Q: How does a small protein grip a site that combines an exposed strand edge, hydrophobic helix faces and many lysines and arginines? The target is a Fis family transcriptional regulator from an unclassified Noviherbaspirillum, and the design is a 72-residue minibinder.

Target: MQVHFISNEFFLSPSLHDHLSKRLQFAFVSLQNKIATVSVRLRDLNGPKGGRDMLCQVSVVIPGRPKLLVKDIQEDMYAAIDSAVKRASYRASRIIARQRQAVRKITRPVINEEVDPE

Starting binder: QIFFSNLEMLTFEEMFKKYGKDYEEMQEMYLEMKEMVEEDEVDDEDEEEDKEEFLQMLKEQLEAVEKFKKQQ

A: The binder pairs its opening strand with the target's strand, lays hydrophobic side chains around target F26 and Y90, and meets the positive charges with acids. All structures and binding effects here are computed, not measured.

Q: Would the binder bind better or worse after L7I+M29G?

A: Worse, by prediction, so the start remains the running best. Binder I7 keeps its backbone hydrogen bond to target V3 but no longer reaches L24 or Q25. Glycine removes the side chain that covers target R23, F26 and A27. Either loss of packing could be responsible.

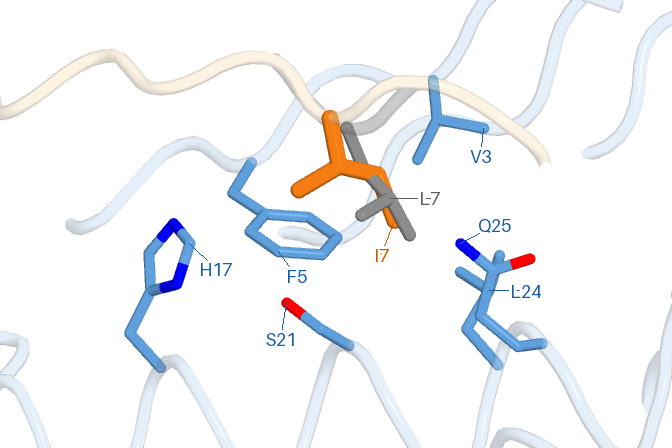
L7I beside target V3, F5, L24 and Q25, with the old side chain gray, the new one orange and target residues blue. Throughout, dashed lines are the polar contacts of just the one model drawn; the text follows the consensus of the predictions, so the two can differ.

Q: Could D50E+F54W give the binder a tighter hold on the target?

A: No, the predicted hold stays similar, and neither mutation is kept. Binder E50 trades a hydrogen bond to target Q101 for salt bridges with R94 and R98. Tryptophan keeps phenylalanine's neighbours and adds hydrogen bonding to target S89. Binder M15 and Y19 lose target F26, however, which may offset those gains.

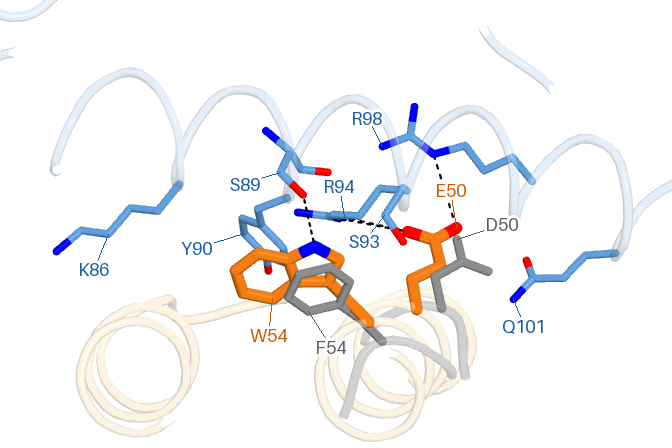
D50E+F54W near target S89, Y90, R94 and R98.

Q: Can you tell me whether D46Q+F54L improves or worsens binding?

A: It improves predicted binding, and this candidate becomes the running best. Binder Q46 replaces a salt bridge to target K105 with hydrogen bonds to Q101 and K105, and rests against R98. Leucine stays on target Y90 and S93 while exchanging S89 for R94. Neither mutation can be credited alone.

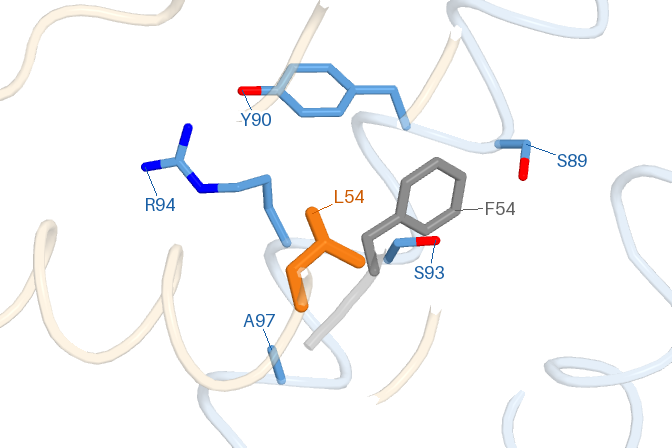
F54L among target S89, Y90, S93 and R94.

Q: How would M33F+E53Q change the interaction?

A: It is expected to weaken it greatly. Neutral Q53 on the binder gives up salt bridges to target R100 and R104, while binder F33 touches target K86 and S89 just as methionine does. The lost charge is the more visible explanation, though the rigid ring may also fit poorly.

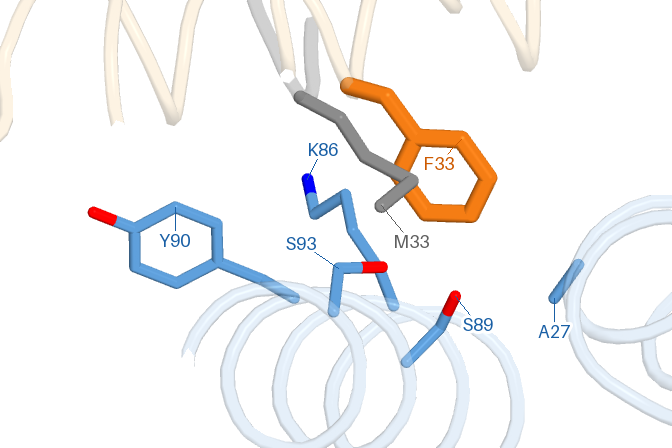
M33F near target A27, K86 and S89.

Q: True or false: Q1V+M9W strengthens binding.

A: False; modelled binding gets much weaker. Tryptophan adds contact with target L24 and Q32, but binder positions 1, 3 and 5 lose their backbone hydrogen bonds to target E9, S7 and F5. Extra packing apparently cannot pay for an unzipped strand.

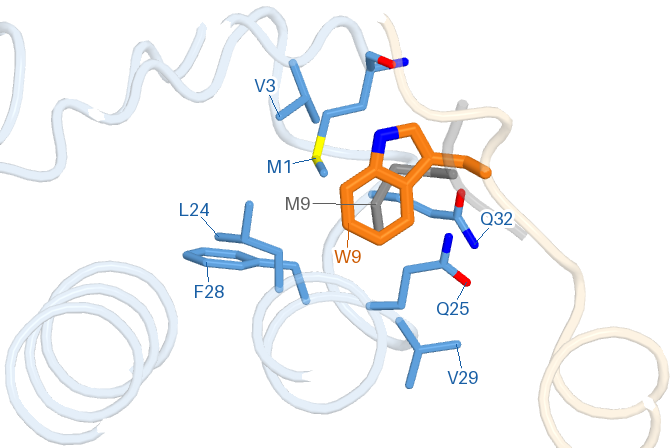
M9W among target M1, V3, L24, F28 and Q32.

Q: Say we engineer E25F+L54F into the binder. Gain, loss, or no real change?

A: A predicted loss. Binder F25 lies against target K22 and R23 but cannot form glutamate's salt bridges with them, a plausible cost. Binder F54 regains its starting contacts with target S89, Y90 and S93, while binder Y30 loses its hydrogen bond to the backbone of target F26.

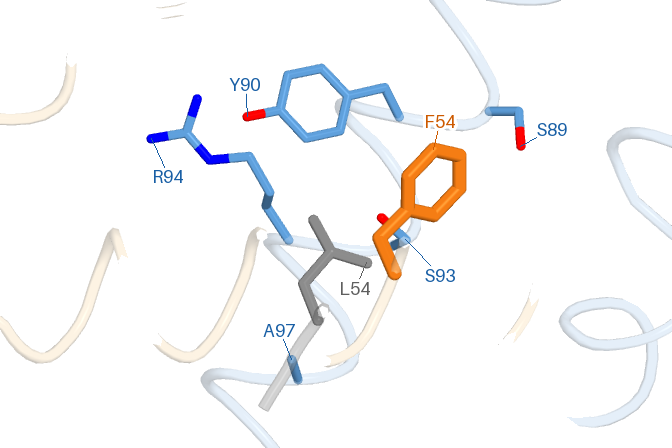
L54F beside target S89, Y90, S93 and R94.

Q: Would binding be better or worse after E25V+V37Q?

A: Far worse, the prediction suggests, though it yields no reliable pose from which to read new contacts. Valine removes the acid that pairs with target K22 and R23, and glutamine puts a polar group where binder V37 meets target Y90. Either could matter.

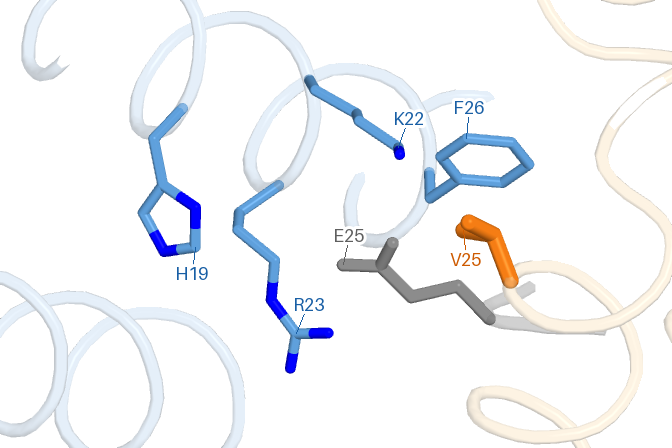
E25V with target K22, R23 and F26.

Q: Could Q1E+D50S tighten the hold?

A: No, the computed hold is about the same, so the running best still carries only D46Q+F54L. Binder E1 keeps the backbone bond to target E9. Serine touches target A97 and gives up aspartate's links to R98 and Q101, but binder E47 and E53 take over those partners, perhaps compensating.

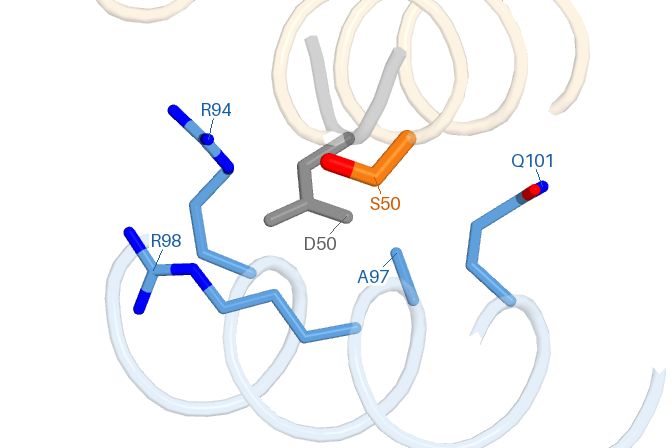
D50S near target A97, R98 and Q101.

Q: Does Y19V+E47Y improve or worsen binding?

A: It worsens predicted binding sharply, and the binder's placement becomes uncertain. In the running best, binder Y19 spans target K22, Q25 and F26, whereas binder E47 only grazes target R94 and R98. Valine is probably too short to replace that ring, although losing an acid near arginines may contribute.

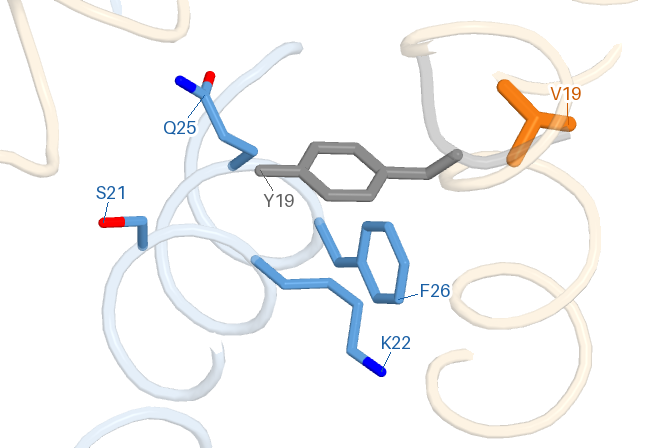
Y19V, laid onto the earlier design's pose, beside target K22, Q25 and F26.

Q: How would N6Y+M29D affect the interaction?

A: It would weaken it, according to the model. Binder Y6 leans on target H4 instead of hydrogen bonding to it. Binder D29 forms a salt bridge with target R23 but abandons F26 and A27. As with glycine there, lost hydrophobic cover may be the cost.

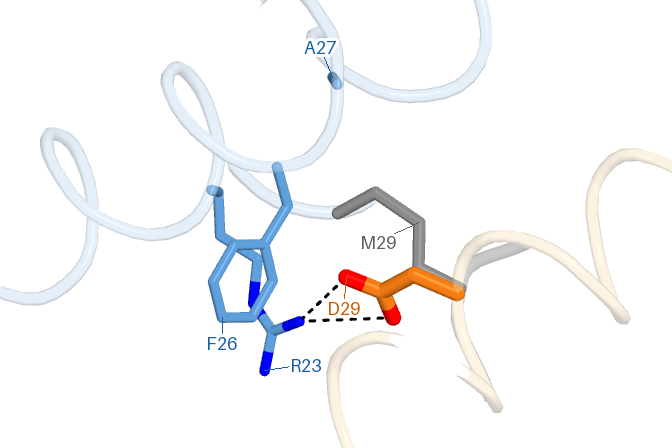
M29D facing target R23, F26 and A27.

Q: True or false: F12M+D50E strengthens binding.

A: True, predicted binding improves, and both mutations join the running best. Binder M12 touches target V29 as phenylalanine does. The longer acid at binder position 50 bridges to target R94 as well as R98. That reach may help, but D50E also appears in a neutral candidate, so it cannot take sole credit.

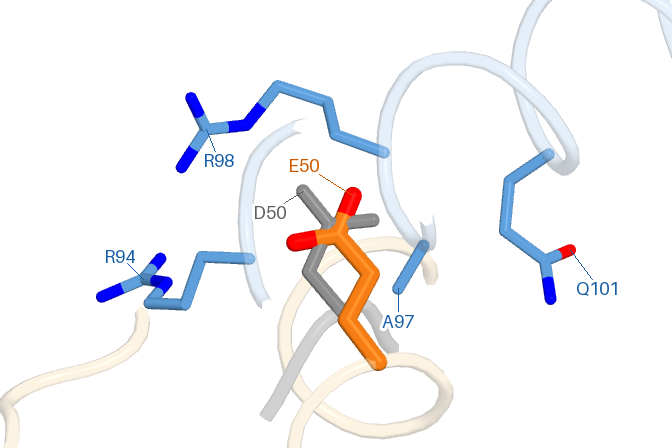
D50E beside target R94, A97, R98 and Q101.

Q: Say we put M29F+L54F into that binder. Gain, loss, or no real change?

A: A computed gain, making this the running best. Binder F29 keeps target R23, F26 and A27 and also reaches K86, so one broad ring touches both target helices. Binder F54 covers target S89, Y90 and S93, where leucine now meets S93 and R94. Since L54F fares worse alongside E25F, its partner mutation or background seems to matter.

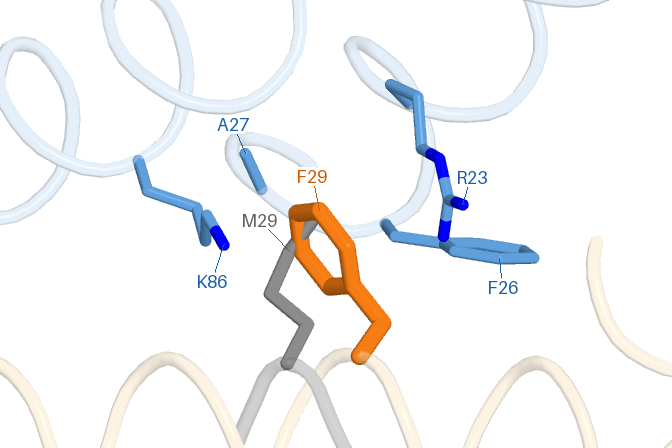
M29F among target R23, F26, A27 and K86.

Q: Would the binder do better or worse with S5N+L7F?

A: Worse, in the prediction. Binder F7 adds contact with target Q25, but binder N5 loses serine's backbone pairing with target F5, and the bonds to target S7 and E9 go too. Again, a frayed strand seems to outweigh added packing.

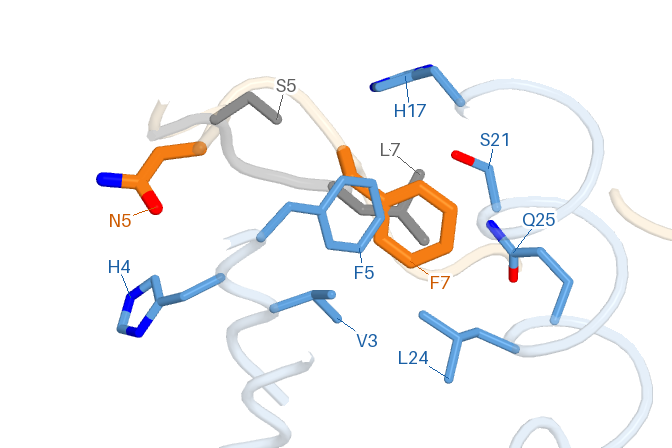
S5N+L7F near target V3, H4, F5 and Q25.

Q: Could Y19N+F54M give a tighter hold?

A: No, a much looser one is predicted. Binder N19 only brushes target K22, leaving tyrosine's contacts with Q25 and F26 unmade. Binder M54 keeps target Y90 and S93 but loses S89. This fits a need for a large side chain at binder position 19, without isolating it.

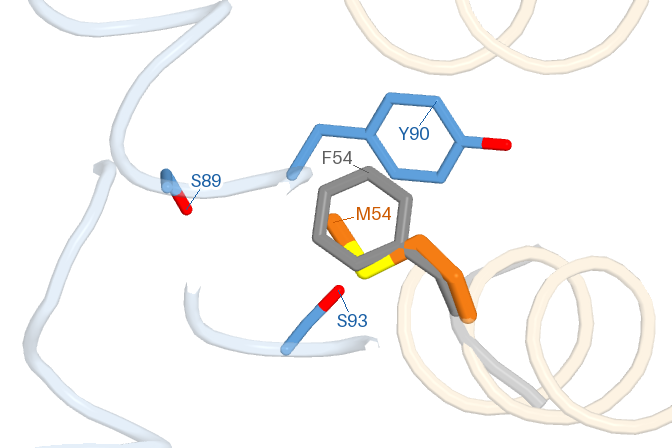
F54M beside target S89, Y90 and S93.

Q: Can you tell me whether M9S+F54E improves or worsens binding?

A: It worsens modelled binding severely, and the pose shifts. Binder S9 hydrogen bonds to target H4 instead of filling the patch around M1, V3 and F28, and the strand slips register, pairing binder E8 with target F5. Binder E54 hydrogen bonds to target S93 but sets a charge against Y90's ring, probably a poor exchange.

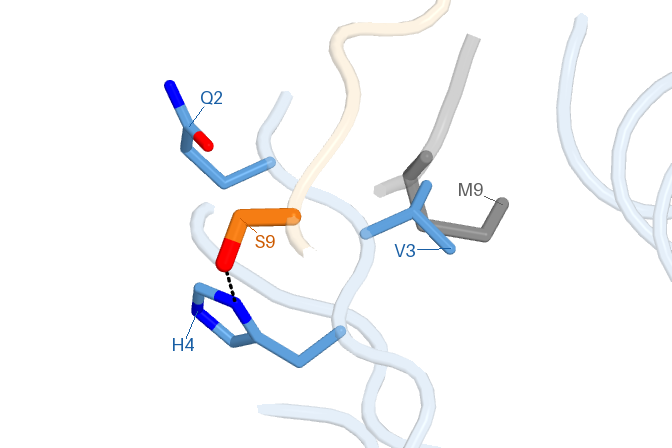
M9S near target Q2, V3 and H4, with the old binder laid onto the new pose.

Q: How would S5W+M36D change the interaction?

A: It is predicted to weaken it. Binder W5 preserves the backbone pairing and adds packing against target F5, S7 and L12. Binder D36 gains a salt bridge to target K86 but loses methionine's packing across K86, R87 and Y90. That surface may need nonpolar cover despite its charge.

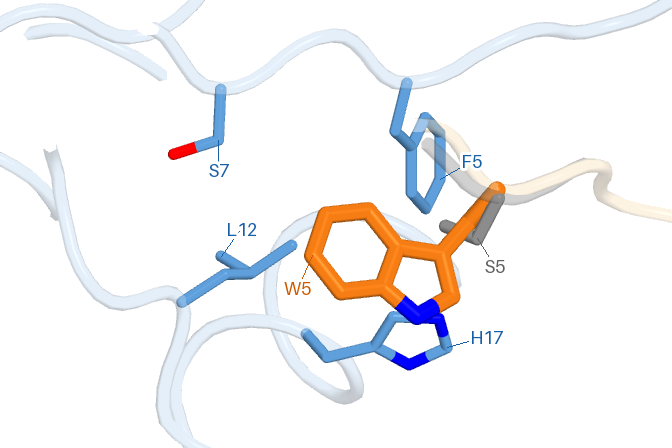
S5W among target F5, S7, L12 and H17.

Q: True or false: Q1E+E32F strengthens binding.

A: False; computed binding gets weaker. Binder E1 keeps its backbone bond to target E9, although binder I2 loses target N8. Binder F32 replaces a salt bridge to target K86 with simple packing. Because Q1E also occurs in a neutral candidate, E32F is the likelier cause.

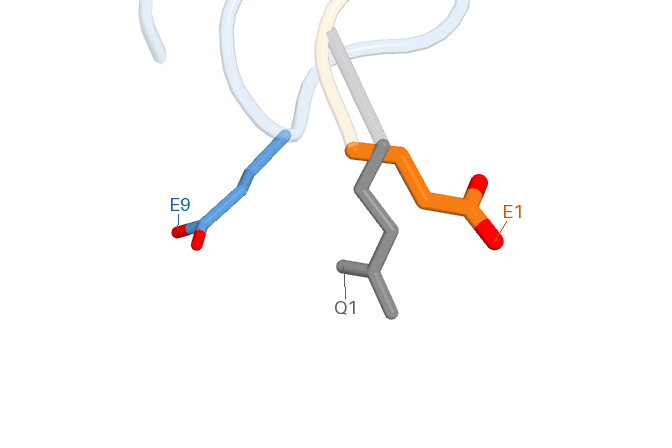
Q1E beside target E9.

Q: Which design comes out best overall?

A: The one carrying F12M+M29F+D46Q+D50E, with position 54 back at phenylalanine. It is predicted to bind far better than the start, with a confidently modelled interface.

Final binder: QIFFSNLEMLTMEEMFKKYGKDYEEMQEFYLEMKEMVEEDEVDDEQEEEEKEEFLQMLKEQLEAVEKFKKQQ

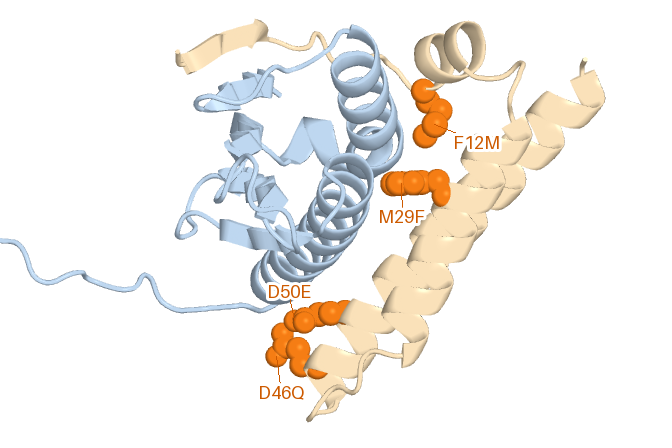
The whole final complex, with the target pale blue, the binder pale orange and the side chains that differ from the start as orange spheres.

Q: What does this target want from a binder?

A: The mutations come in pairs, so preferences at single positions are inferences. The predictions favor an intact opening strand, with binder positions 1, 3, 5 and 7 paired to target E9, S7, F5 and V3. Binder L7 and M9 supply medium-sized hydrophobic side chains alongside it, and candidates with bulkier rings there lose strand pairing.

They also favor broad nonpolar cover on the helices: aromatic rings at binder 19 and 29 around target F26, and binder M36, V37 and a phenylalanine or leucine at 54 near target Y90. Around these, they favor acids at binder 25, 32, 50 and 53, facing target K22, K86, R94 with R98, and R100 respectively, while neutral glutamine serves at binder 46.

The changes to avoid are those that fray the strand, remove the acids at binder 25, 32 or 53, or replace the main packing residues with small or charged ones, even when a new salt bridge results.